The starting design was an 84-residue minibinder, modeled with two of its helices lying against a LysR substrate-binding domain-containing protein from Pseudomonadota.

Target sequence: MELIEEGYDIAIRMGILKDSSLIARRLCDRREYVVGSQSYFRQAPRPHTLSELSQHRCLIGSRPNWLFEVNGQRREVRVEGCWTSNSGPALLDAARKGLGLAQLPDYYVAPYLTSGELVAVLEPFQHHDTAVWAVYPRHRHLSPKIRQLVDYLVTNIDSLLPNSAPT

Starting design: NDGGPDVPPPEVFDALFDLLQGLDPAATEGEDVDDVEARSKREFAALEEAAKALNRRTRRKFEKFLDAAQGVKKRVIRRKRARQ

Binder helix 1 ran from the target's Y107 and Y108 to the strand bearing I12 and M14. Helix 3 followed the target helix containing I146, L149, Y152 and L153. All structures and effects on binding were computed, not measured. Each design was built on, and compared with, the best so far, called the baseline.

## Design 1: P10L

With P10L, the binder was expected to bind less tightly. P10, in helix 1, had rested against target Y107 and Y108, and the variant could not be placed reliably. Proline's compact, rigid ring may have suited both the tyrosines and the start of the helix.

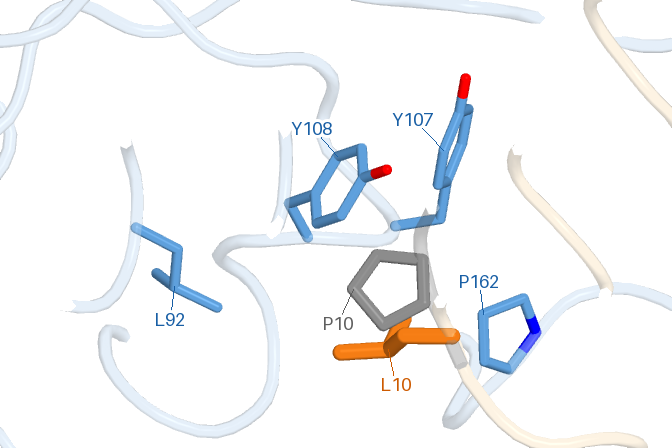
P10L near target L92, Y107, Y108 and P162, with the old side chain gray, the new one orange and target residues blue. Each close-up shows one of several predicted models, with close polar atoms joined by dashes; a bond that most other predictions lack is treated as absent in the text.

## Design 2: P8Y

The substitution P8Y was predicted to impair binding. This loop proline had only grazed target L160, and no dependable complex emerged with tyrosine. Lost loop rigidity or added bulk seemed likelier causes than lost contact.

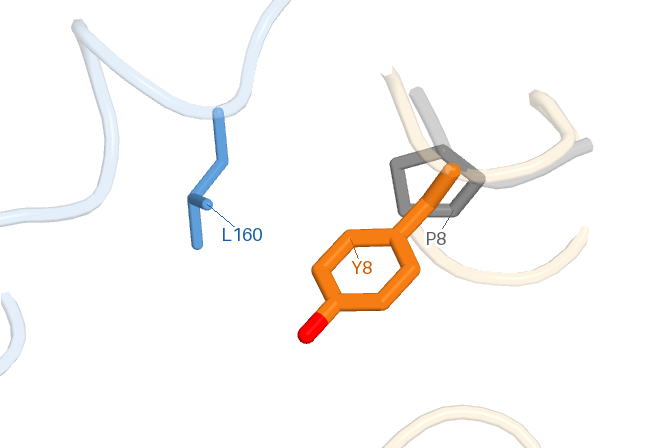
P8Y beside target L160.

## Design 3: V7A, P25D and E29N

For the binder carrying V7A, P25D and E29N, computed association was disfavored relative to the baseline. Among these loop residues, V7 had touched target P162, P25 had touched target Y8, and E29 had no steady partner. The variant's placement was uncertain. Reduced nonpolar contact was plausible, but no single substitution could be blamed.

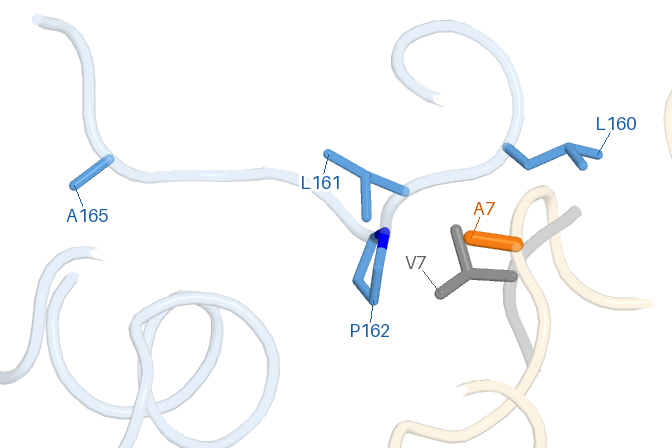
V7A near target L160, L161, P162 and A165.

## Design 4: F62V

When F62V was modeled, the stability of the complex was essentially unaffected. Either side chain in helix 3 merely brushed target L160, which binder K61 now also contacted. The ring appeared dispensable, but the substitution was not retained.

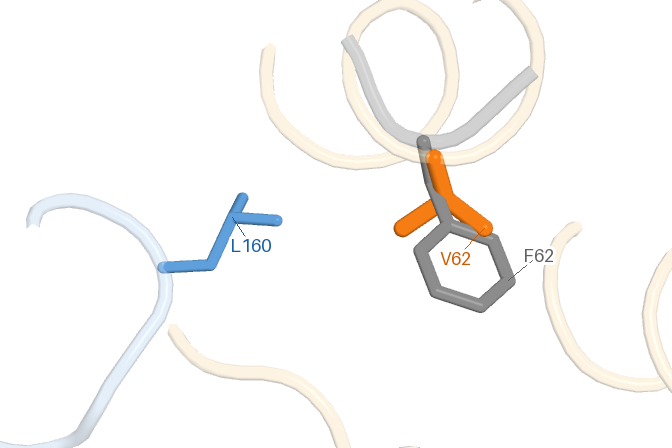
F62V beside target L160.

## Design 5: F13W

F13W tended to leave predicted binding alone. In helix 1, F13 had met target Y107, L160, L161 and P162. Tryptophan exchanged P162 for target I157 and hydrogen-bonded to the L160 backbone. Gains and losses may have balanced, and F13 stayed.

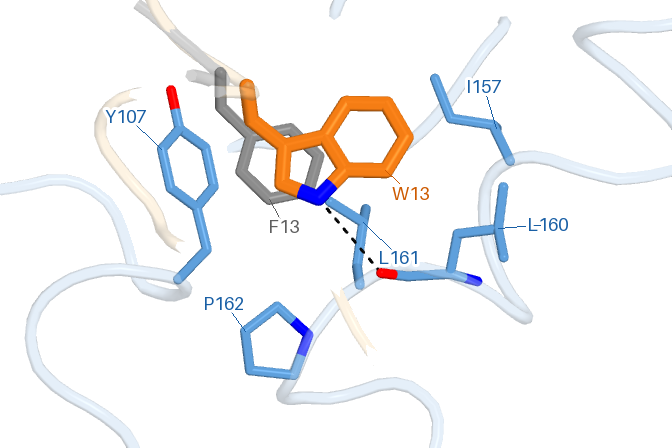
F13W among target Y107, I157, L160, L161 and P162.

## Design 6: E11R, P25S and R60A

With E11R, P25S and R60A, weaker binding was expected. Binder E11 had lain against target P89 and P25 against target Y8, while R60 scarcely reached target Y152. No convincing arrangement was found, and the effects of reversing one charge, removing another and replacing a loop proline could not be separated.

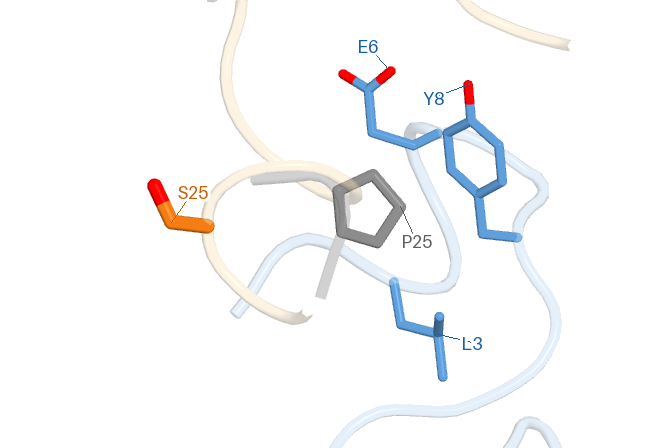
P25S, laid onto the baseline pose, near target L3, E6 and Y8.

## Design 7: K61Y

Changing the binder by K61Y brought a predicted loss of affinity. From helix 3, K61 had made a backbone hydrogen bond with target Y152 and another hydrogen bond with target S159. The variant lacked a trustworthy pose. A rigid ring perhaps fitted this partly polar edge less well than flexible lysine.

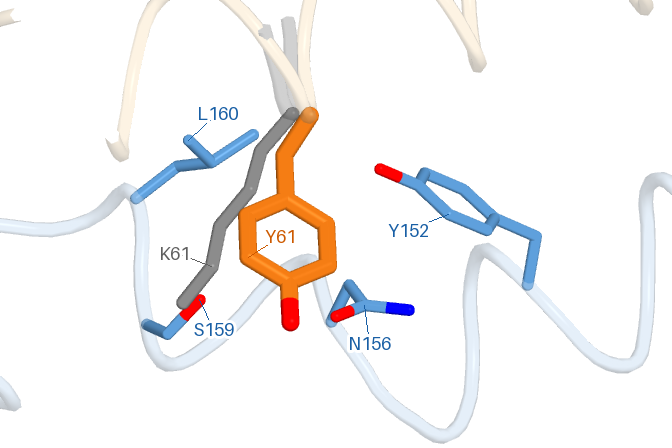
K61Y, laid onto the baseline pose, near target Y152, N156, S159 and L160.

## Design 8: F13W, D14R and A26G

For the binder carrying F13W, D14R and A26G, modeled association was less favorable than for the baseline. Its position on the target was unresolved. F13W alone had been neutral and loop residue A26 had no steady contact, so suspicion fell on D14R, without proof. It replaced a short acid, hydrogen-bonded to target Y107 and Y108, with a long cation.

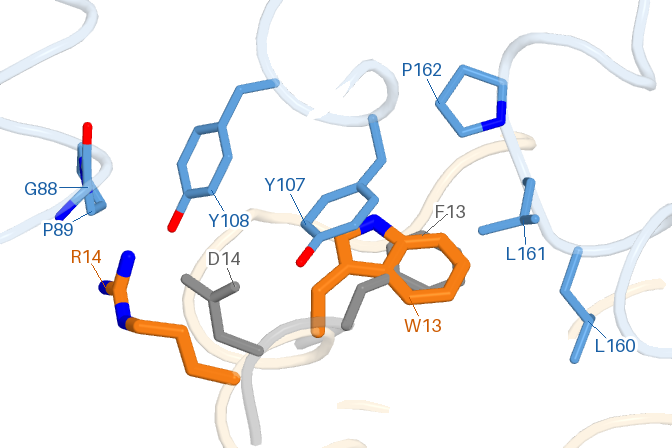
F13W and D14R, laid onto the baseline pose, near target P89, Y107, Y108 and L160.

## Design 9: F65M

When F65M was modeled, the complex was greatly stabilized. F65, in helix 3, had contacted target L149, Y152 and L153. Methionine kept the latter two and reached target L160 in place of L149. Its flexible, unbranched chain probably followed this hydrophobic surface better than a flat ring could. This design became the baseline.

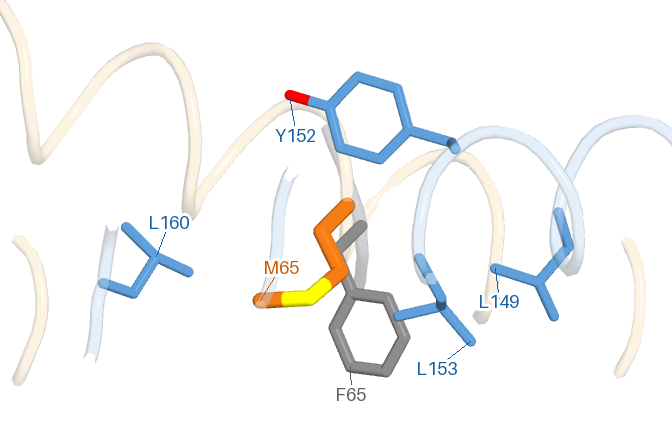
F65M among target L149, Y152, L153 and L160.

## Design 10: P10I

P10I worsened predicted binding sharply. Isoleucine still touched target Y107 and Y108. Elsewhere, binder Q21 lost target I12 and binder V72 lost target K145, while other contacts formed. These shifts did not explain so large a penalty, but together with P10L the result suggested a role for proline's backbone constraint.

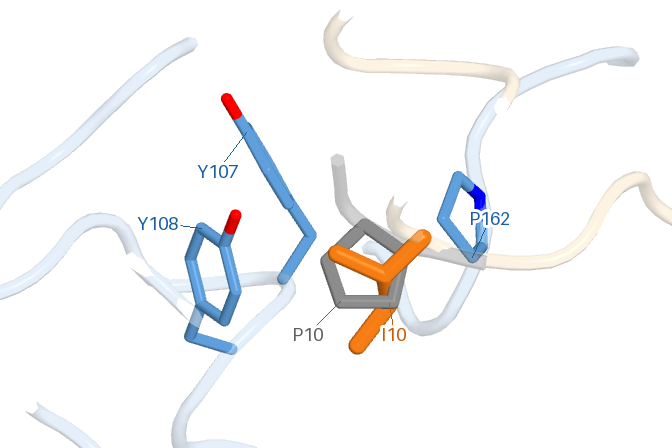
P10I near target Y107, Y108 and P162.

## Design 11: L20D

With L20D, the binder was expected to bind far less tightly. L20, in helix 1, had bridged target I12 and L153, and the variant had no well-defined placement. Burying a carboxylate between those nonpolar side chains would probably have stripped away its water without supplying a partner.

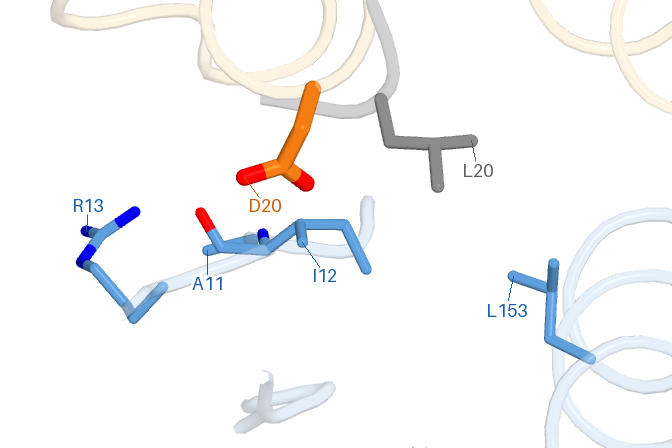
L20D, laid onto the baseline pose, near target A11, I12, R13 and L153.

## Design 12: R75D

The substitution R75D enhanced computed binding. In helix 3, arginine had hydrogen-bonded to target S143 and the backbone of target E5. Aspartate instead lay against target K145 and formed a salt bridge with it. Placing an opposite charge near that lysine apparently outweighed the lost hydrogen bonds. R75D joined F65M in the baseline.

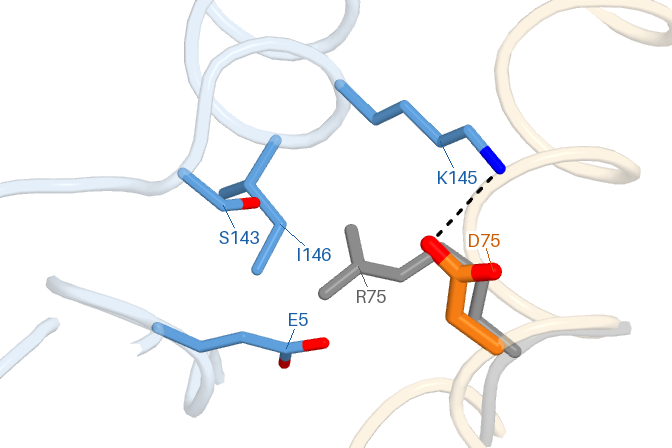
R75D near target E5, S143, K145 and I146.

## Design 13: L16F

For the binder carrying L16F, predicted association was on par with the baseline. L16, in helix 1, had no steady contact, whereas phenylalanine reached target L153. Binder V7, P8 and T58 gained contact with target L160, but K61 lost its backbone hydrogen bond with target Y152. The extra packing brought no net benefit, and the baseline stood.

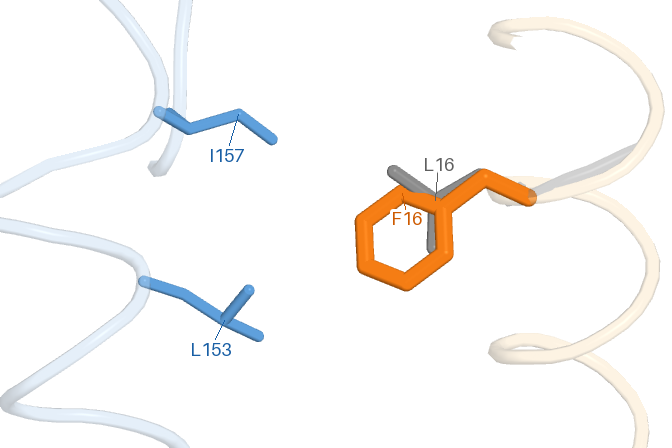
L16F near target L153 and I157.

## Design 14: F13I, L16F and A68L

When F13I, L16F and A68L were modeled together, the complex was stabilized. Binder I13 kept target Y107 and L161 but released L160, while F16 reached target L153, I157 and L160. In helix 3, L68 extended alanine's contact with target L149 to Q148 and Y152. Binder K61 lost its hydrogen bonds and its contact with L160, settling against target N156.

The smaller residue at 13 may have made room for F16, or L68 may have supplied the gain by covering more surface. Neither explanation was isolated, and all three substitutions entered the baseline.

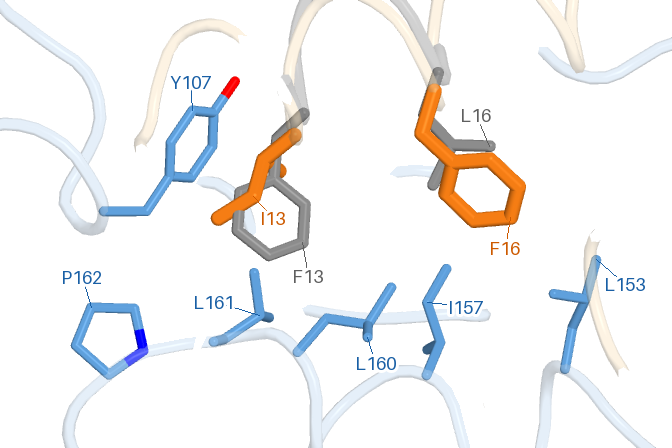
F13I and L16F among target Y107, L153, I157, L160, L161 and P162.

## Design 15: T58H

T58H left predicted binding about the same. T58, in helix 3, had skimmed target S159 and L160. Histidine leaned on S159, while binder K61 lost target N156. This looked like an even trade at the rim, and it was not kept.

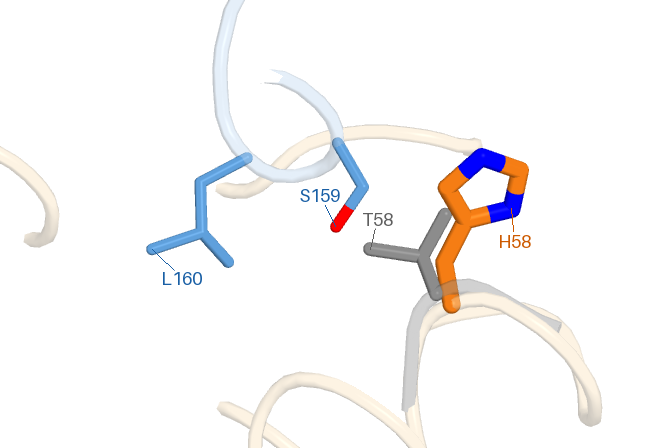
T58H beside target S159 and L160.

## Design 16: F17L, L20V and D75E

With F17L, L20V and D75E, looser binding was expected. Binder L17 kept target M14 and Y107 but lost C28, R30 and V132. Binder V20 held target I12 but no longer L153, and E75 lost the salt bridge to target K145. Smaller hydrophobic side chains and a longer acid could each have contributed, and none was retained.

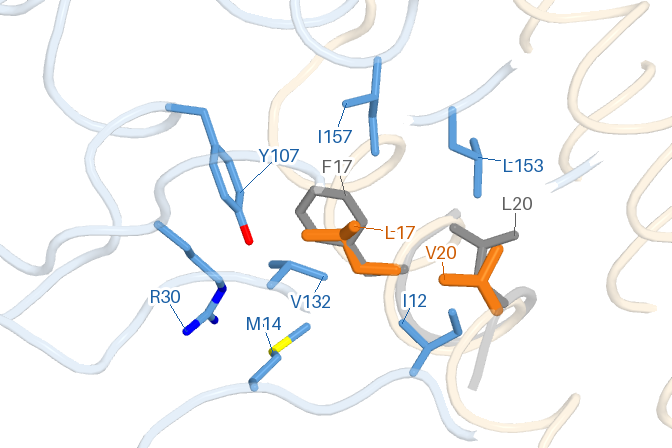
F17L and L20V near target I12, M14, R30, Y107, V132 and L153.

## The resulting design

Design 14 was the best overall, carrying F13I, L16F, F65M, A68L and R75D. It was predicted to bind far better than the starting design, with a confidently modeled interface.

Final sequence: NDGGPDVPPPEVIDAFFDLLQGLDPAATEGEDVDDVEARSKREFAALEEAAKALNRRTRRKFEKMLDLAQGVKKDVIRRKRARQ

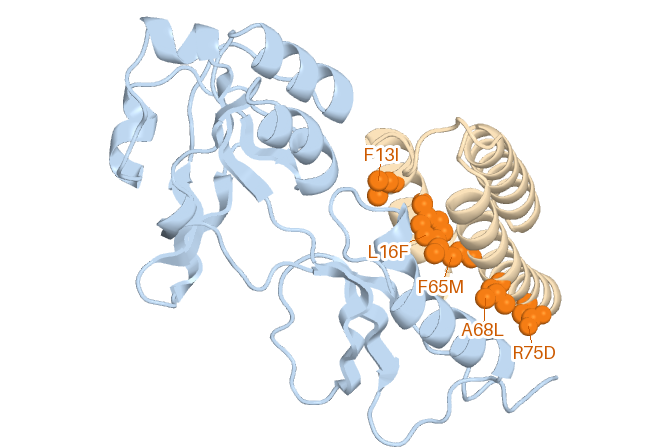
The final complex, with the target pale blue, the binder pale orange and side chains that differ from the start as orange spheres.

On binder helix 1, the predictions favored proline at 10 and a hydrogen-bonding aspartate at 14 against target Y107 and Y108, with the aspartate also pairing with target R30. They favored a broad aromatic residue at 17 over target M14, C28 and V132, and leucine at 20 between target I12 and L153. On helix 3, they favored flexible methionine at 65 against target Y152, L153 and L160, and a short acid at 75 facing target K145. Hydrophobic I13, F16 and L68 in the binder were favored as a set, and the evidence for positions 14 and 17 likewise came only from combined substitutions.

The predictions argued against the bulkier replacements tried for the binder's prolines at 8 and 10, tyrosine at 61 and a negative charge at 20. Enlarging residue 13 or altering the peripheral positions 58 and 62 offered no computed advantage.